# Fitting a nanobody to a DUF4188 protein

The surface this nanobody covers is a hydrophobic patch, formed where strands, a helix and a loop meet, with charged residues along its rim. It belongs to a DUF4188 domain-containing protein from a Candidatus Bathyarchaeota archaeon.

Target: MKVVFDGYWIWLLSEEKPSYRITGKYLFFSEDMDRLIRIATNEIENHGFHRAKVNLHLLEGQTEHVLCLYYMDDSRKHELAERNRQEYGVKYRYWKSDEATLKGQYSKEFLNKLTEFERKHFTSRKNHHVRPKSRRIER

Starting nanobody: QVQLQESGGGLVQPGGSLRLSCAASGSINSIKSAGWYRQAPGKQRELVAAIFVAGIIIYADSVKGRFTISRDNAKNTVYLQMNSLKPEDTAVYYCTAKLSGRLPLYWGQGTQVTVSS

The predicted pose of the binder on its target:
């Protein structure tokens, strides 16, 4: 697992690239950022997730950190709800479509910290029935 | 009651090295996660390095490859090894730690690091 910090988000990335296109995320919330990091680590290492982020600092008016656990669709919402109930015990919102992820858009600062290999495999996959050339990060 | 004690700051020439230490005292709770921040005169406080659960470590871009954060759980101590120091690294360095249990985030009092010829 690789970790990338973009100045605000701590990104947790599996070594293996996903075989699927990311279109959204599951959300977990906690005042304890270490709990969210443990959840992200467990989901990536043991449960077939590949990409997650947790905010390092709280913005004004926030009391909880957020874990964004990225996936292809909402099909795992009940599985995650049950695992949260059994193991994690944090606030959970089961799915949020991500317009920026659907368009393949990420911040320039984040993408500049990735290697060429990581950039190629992070936002879209050539063999995932997505047109990678037309879905590069600038679009 | 719980106190973070920084040590290892001082005056050093450019290109030199220092090792900062941060020891937690006044509690039987172990360090769960920890970080180092710095603040130069007239500047905003900035993250330098942090160590989290599961061996997760982050660095500010300005120190990556020069600084190393580490932890000794037996001593309840966090370290910052600072190599290839530059005048721009001159600041007060603060340790932060979250201990196990339901304890808050703690801050040290700070230690001065001065890099000057």
């Amino acid at each position: 697992m690789k970790v990338v910090f973009d100045g605000y988000w701590i990104w947790l990335l599996s070594e293996e690239k996903p075989s699927y296109r990311i279109t959204g995320k599951y959300l977990f919330f906690s005042e304890d950022m270490d709990r969210l990091i443990r959840i992200a680590t467990n989901e990536i290492e043991n449960h077939g997730f590949h990409r997650a982020k947790v905010n390092l600092h709280l913005l004004e008016g926030q009391t909880e950190h957020v874990l964004c656990l990225y996936y292809m669709d909402d099909s795992r919402k009940h599985e995650l709800a049950e695992r949260n109930r059994q193991e994690y015990g944090v606030k959970y919102r089961y799915w949020k479509s991500d317009e920026a992820t659907l368009k393949g858009q990420y911040s320039k600062e984040f993408l500049n910290k990735l290697t060429e290999f990581e950039r190629k495999h992070f936002t879209s996959r050539k063999n995932h029935h997505v047109r990678p050339k037309s879905r590069r990060i600038e679009r | 009651q719980v106190q973070l004690q920084e040590s290892g700051g001082g005056l050093v020439q450019p290109g030199g090295s220092l090792r900062l230490s941060c020891a937690a005292s006044g509690s039987i709770n172990s360090i769960k996660s920890a970080g180092w921040y710095r603040q130069a005169p007239g500047k905003q406080r900035e993250l330098v390095a942090a160590i989290f659960v599961a061996g997760i470590i982050i660095y500010a871009d300005s120190v990556k490859g020069r600084f190393t954060i580490s932890r000794d759980n037996a001593k309840n101590t966090v370290y910052l090894q600072m190599n290839s120091l530059k005048p721009e690294d001159t600041a007060v360095y603060y340790c932060t730690a979250k201990l196990s249990g339901r304890l808050p985030l703690y801050w040290g009092q700070g230690t001065q690091v001065t890099v000057s010829s």

All structures and binding effects here are computed, not measured. Numbering runs sequentially along each chain, without an antibody scheme. Each variant is built on and compared with the reference, the best design so far.

## 1. I57M/I58W

In the binder's CDR2 loop, I57 grazes target V3, while I58 rests against target F5, I10 and L56. Weaker or stronger: the binder with I57M/I58W?

Prediction: Much weaker. No reliable bound arrangement emerges, perhaps because tryptophan is too bulky for the space isoleucine fills.

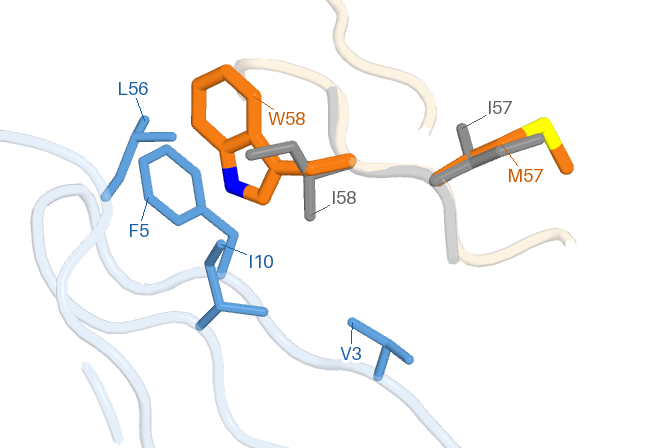
I57M/I58W overlaid on the reference pose near target V3, F5, I10 and L56, with old side chains gray, new ones orange and target residues blue. Each close-up shows one of several predicted models, with close polar atoms joined by dashes; the description keeps to bonds found in a majority of the models.

## 2. F52I/V53Y/A54T

Binder F52 nestles among target I10, M33, I37 and L56; V53 meets target D34 and R38; A54 brushes target T41. Would F52I/V53Y/A54T lose grip?

Prediction: Yes, its grip would loosen greatly, leaving its placement uncertain. Isoleucine may not fill the hydrophobic space as the ring does, though either neighboring mutation could contribute.

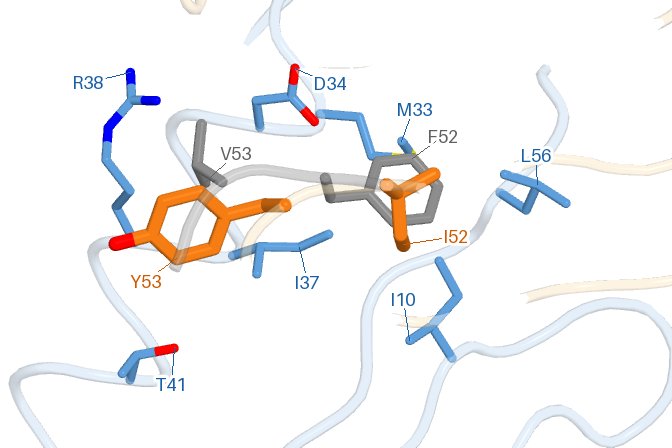
F52I and V53Y near target I10, M33, D34 and R38.

## 3. I56V/I58S

Binder I56 contacts target V3, L12 and I37, beside the patch I58 covers. Should we expect I56V/I58S to improve the binder?

Prediction: No, expect a steep decline, with no dependable pose. Small, polar serine probably leaves hydrophobic surface uncovered.

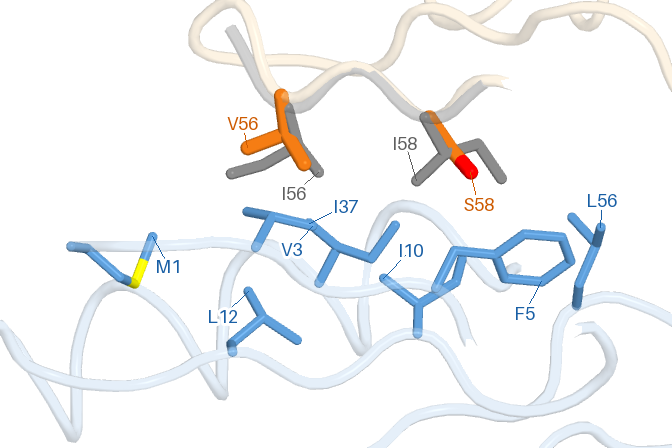
I56V/I58S overlaid on the reference pose near target V3, F5, I10 and L12.

## 4. S33R/F52S

Binder S33, in CDR1, hydrogen-bonds to target D34, and F52 occupies the hydrophobic center. What verdict describes the binding consequence of S33R/F52S?

Prediction: Decline. It is large, and the new contacts are unresolved. Arginine might suit an acidic neighbor, but crowding or loss of the ring could outweigh that attraction.

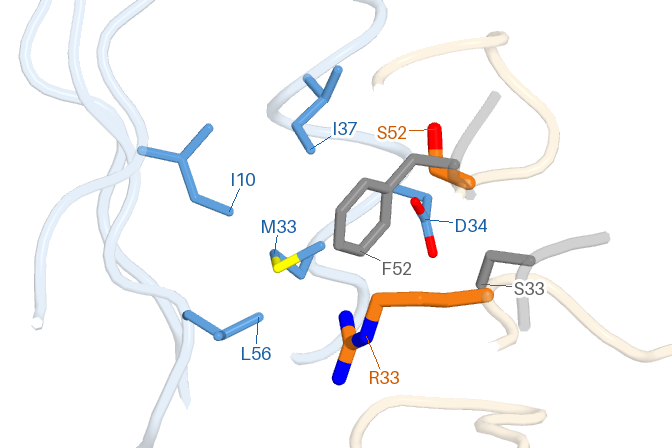
S33R/F52S near target M33, D34 and I37.

## 5. K32H/F52M/I58V

Binder K32 forms a salt bridge with target D32, while F52 and I58 share target I10 and L56. Would one anticipate K32H/F52M/I58V binding less well than the reference?

Prediction: Yes, far weaker binding is anticipated, without a clear docking position. Methionine and valine are still hydrophobic, so shape may matter, as may the lost positive charge.

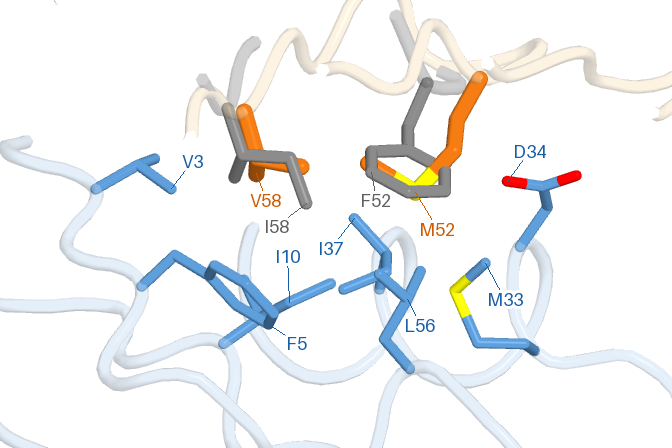
F52M and I58V near target F5, I10, M33 and L56.

## 6. F52Q/V53S/I57T

Binder F52 and V53 lie against the target helix, and I57 skims target V3. Might F52Q/V53S/I57T bind more poorly?

Prediction: Yes, much poorer binding is expected, and no convincing complex forms. Polar replacements probably gain less from burial against this patch.

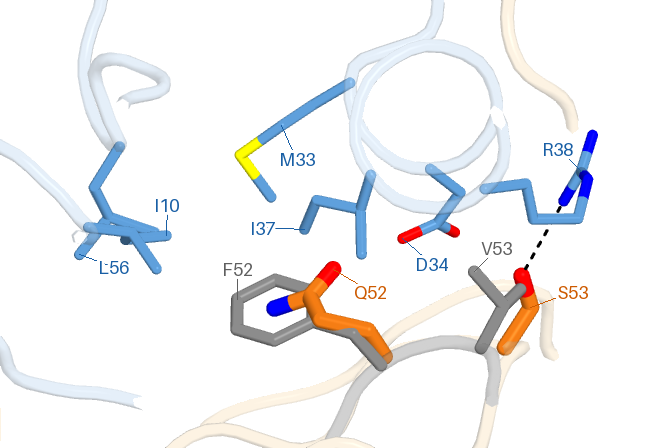
F52Q and V53S near target M33, D34, I37 and R38.

## 7. K32D/K98G

Binder K32 pairs with target D32 and touches D34; binder K98, in CDR3, just reaches target E31 and D34. Weaker or stronger with K32D/K98G?

Prediction: Weaker. The binder shifts, bringing its S100 against target D32. Its G98 makes no lasting contact, and the new aspartate sits near target D34, suggesting repulsion at this acidic rim.

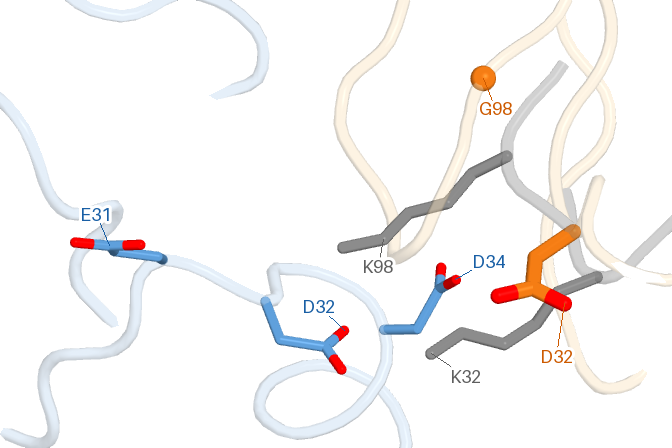
K32D/K98G near target E31, D32 and D34.

## 8. K32G/S33G/I56F

Binder K32 and S33 hold target D32 and D34, while I56 leans on target V3, L12 and I37. If K32G/S33G/I56F were made, would it lose grip?

Prediction: Yes, considerably, with no trustworthy pose. Glycines cannot make those polar side-chain bonds, and phenylalanine may crowd the strands.

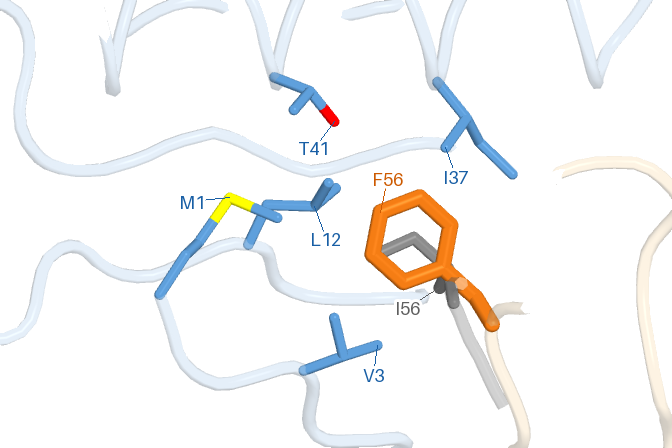
I56F near target V3, L12 and I37.

## 9. G55D/I56V

Binder G55 has no consistent partner; I56 covers target V3, L12 and I37. If we introduce G55D/I56V, should the binder improve?

Prediction: Yes, improvement is expected, and this becomes the reference. Binder V56 keeps the same partners, D55 finds none, and A54 settles against target T41. A small loop adjustment may help, but neither mutation can be credited alone.

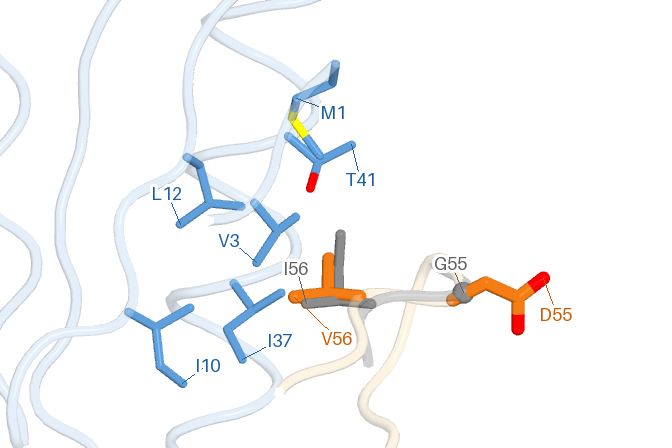
G55D/I56V near target V3, L12, I37 and T41.

## 10. K32Y/F52Y/K98I

Binder K32 bridges to target D32, K98 brushes the same acidic rim, and F52 fills the hydrophobic center. What does K32Y/F52Y/K98I bring for binding?

Prediction: Decline. The drop is severe and the binding geometry uncertain. Removing positive charges and burying a hydroxyl could both be costly.

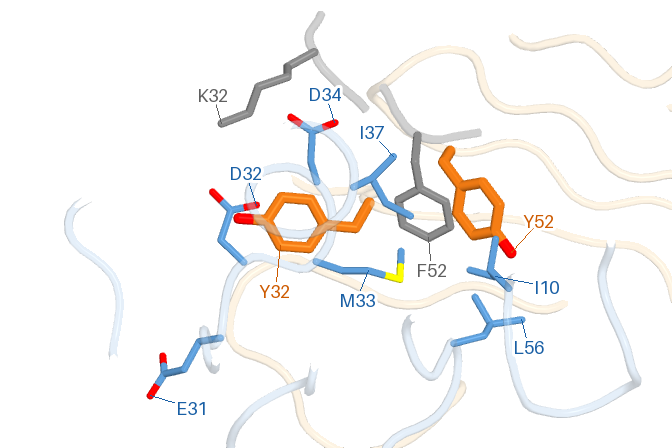
K32Y and F52Y near target D32, M33, D34 and I37.

## 11. A54L/S100E

Binder A54 touches target T41, while S100 has no regular contact. Would one anticipate weaker binding from A54L/S100E?

Prediction: No, one would anticipate better binding, and both mutations are kept. Binder L54 spans target R38 and T41, and E100 just reaches that arginine. Broader packing and complementary charge are both plausible contributors.

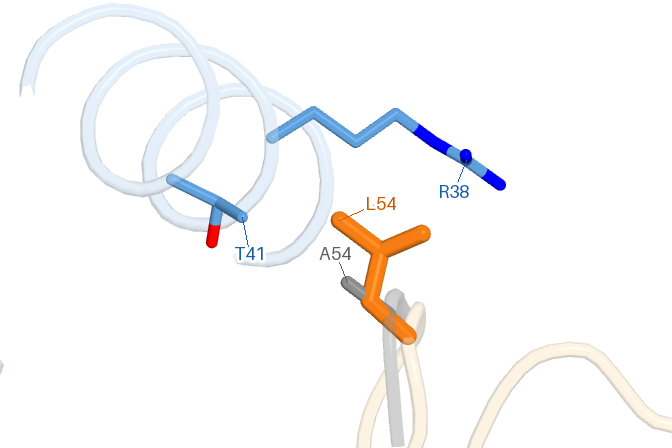
A54L near target R38 and T41.

## 12. V53N/V56N/I58F

Binder V53 contacts target D34, I37 and R38, with a backbone hydrogen bond to D34. Binder V56 and I58 cover the hydrophobic strands. Might V53N/V56N/I58F bind more poorly?

Prediction: Yes, far more poorly, with no settled orientation. Asparagines probably suit this nonpolar surface badly, and phenylalanine may not fit.

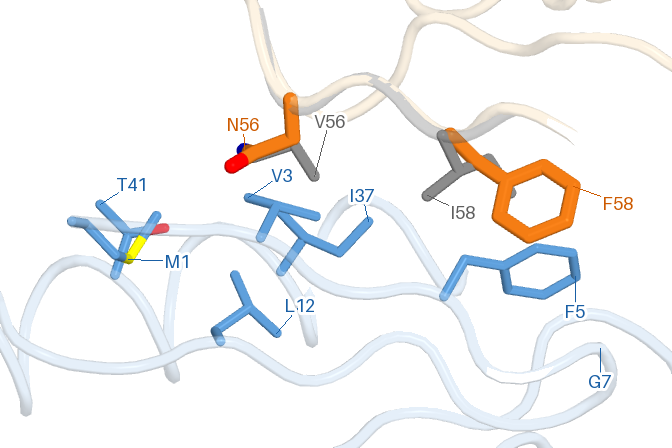
V56N and I58F overlaid on the reference pose near target V3, F5, L12 and I37.

## 13. S33T/F52I/K98E

Binder S33 bonds to target D34, F52 sits centrally, and K98 grazes target E31 and D34. Weaker or stronger: S33T/F52I/K98E?

Prediction: Much weaker, and contacts cannot be assigned reliably. Losing the ring and adding an acid beside acids are likely liabilities.

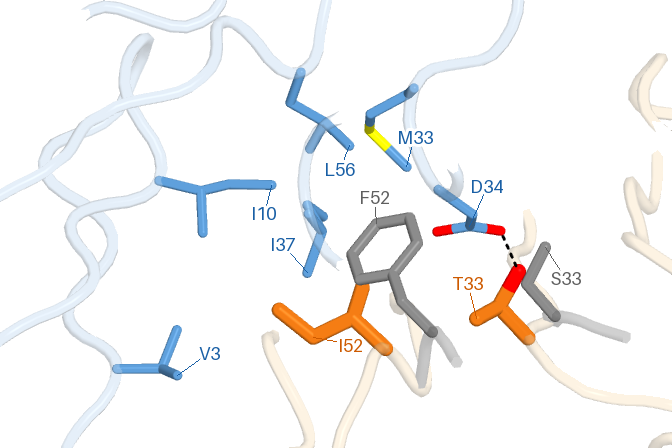
S33T and F52I near target I10, M33, D34 and I37.

## 14. L99F/R102G/L105E

Binder L99, R102 and L105, all in CDR3, make no sustained target contact. Would L99F/R102G/L105E lose grip?

Prediction: No, its grip would tighten, making this the reference. The new residues also lack steady contacts, but binder E100 gains a salt bridge to target R38, and binder L103 meets target E31 and D32. The benefit seems indirect, perhaps through a reshaped loop.

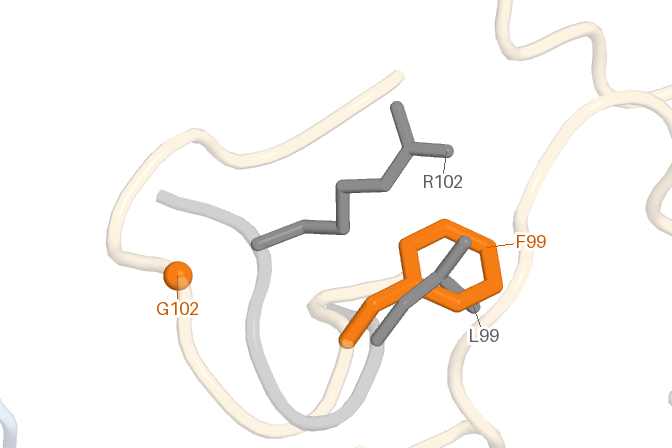
L99F and R102G, with no target residue close enough to draw.

## 15. F52S/L103R

Binder F52 covers the hydrophobic center, and L103 lies against target E31 and D32. Should we expect F52S/L103R to improve binding?

Prediction: No, expect a sharp decline and no well-defined complex. Any attraction between arginine and the acids apparently cannot offset the lost packing.

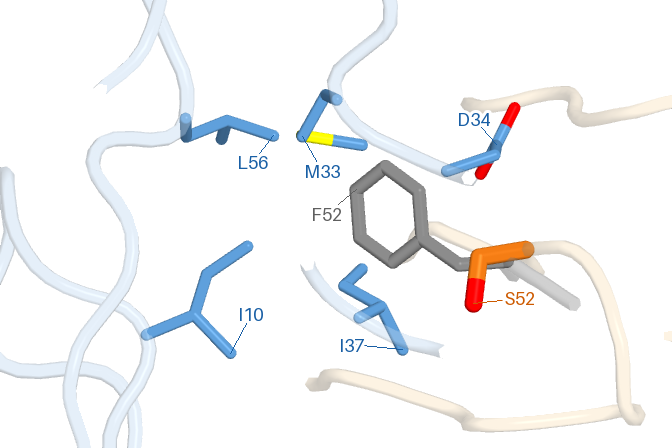
F52S near target I10, M33, I37 and L56.

## 16. S33T/F52Y

Binder S33 hydrogen-bonds to target D34; F52 touches target I10, M33, I37 and L56. Which word sums up the effect of S33T/F52Y?

Prediction: Decline, and a large one. Binder T33 touches target D34 without the hydrogen bond, and Y52 loses target L56. Binder K32 gains a salt bridge to target D34, but V53 loses its backbone bond there, and binder D61 and L103 shed some packing. An added methyl and hydroxyl seem enough to disturb a close fit.

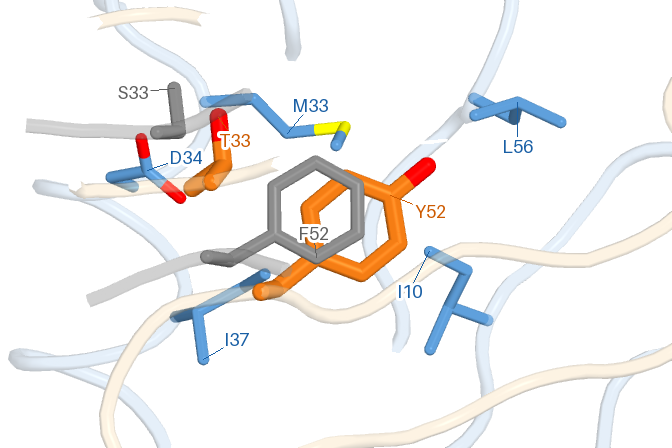
S33T/F52Y near target I10, M33, D34 and L56.

## 17. V53A/V56L/L103Y

Binder V53 and V56 both touch target I37, while L103 covers target E31 and D32. Would one anticipate V53A/V56L/L103Y binding less well?

Prediction: Yes, much weaker binding is anticipated. Binder A53 keeps its backbone bond but loses target I37, binder L56 trades that isoleucine for target L12, and Y103 retains only target D32. Reduced packing around target I37 may explain part of the loss.

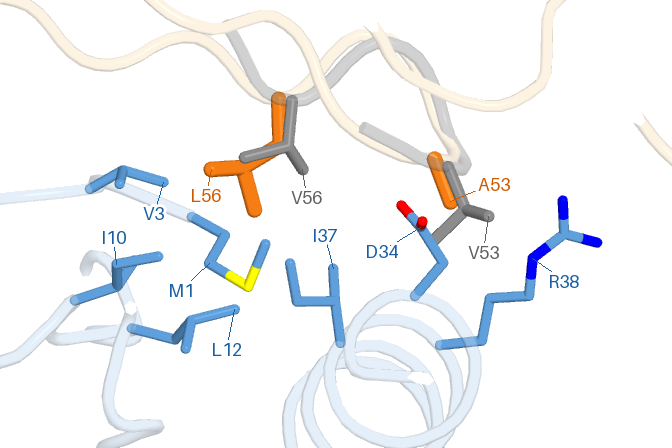
V53A and V56L near target V3, L12, D34 and I37.

## What does this target want?

The best design is variant 14, which accumulates A54L/G55D/I56V/L99F/S100E/R102G/L105E. It has a confidently modelled interface and is predicted to bind far better than the start.

Final nanobody: QVQLQESGGGLVQPGGSLRLSCAASGSINSIKSAGWYRQAPGKQRELVAAIFVLDVIIYADSVKGRFTISRDNAKNTVYLQMNSLKPEDTAVYYCTAKFEGGLPEYWGQGTQVTVSS

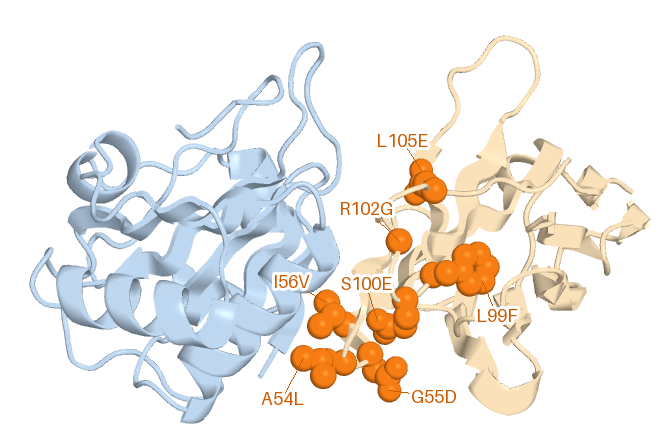
The final complex, target pale blue and binder pale orange, with side chains that differ from the start as orange spheres.

The predictions favor a closely fitted hydrophobic CDR2: phenylalanine at 52, isoleucine at 58, compact valines at 53 and 56, and leucine at 54 reaching target R38 and T41. Around it, they favor binder K32 and S33 facing target D32 and D34, binder E100 and D61 pairing with target R38 and K113, and binder L103 resting on the acidic rim. Framework Y37 and L47 add packing against target H57 and F5.

They disfavor polar replacements on the hydrophobic patch, extra bulk at binder 56 or 58, and acids at binder 32 or 98. Every variant replacing binder F52 or I58 is predicted to fare far worse, although always alongside other mutations. The computed gains come from keeping that center intact and adjusting its edges.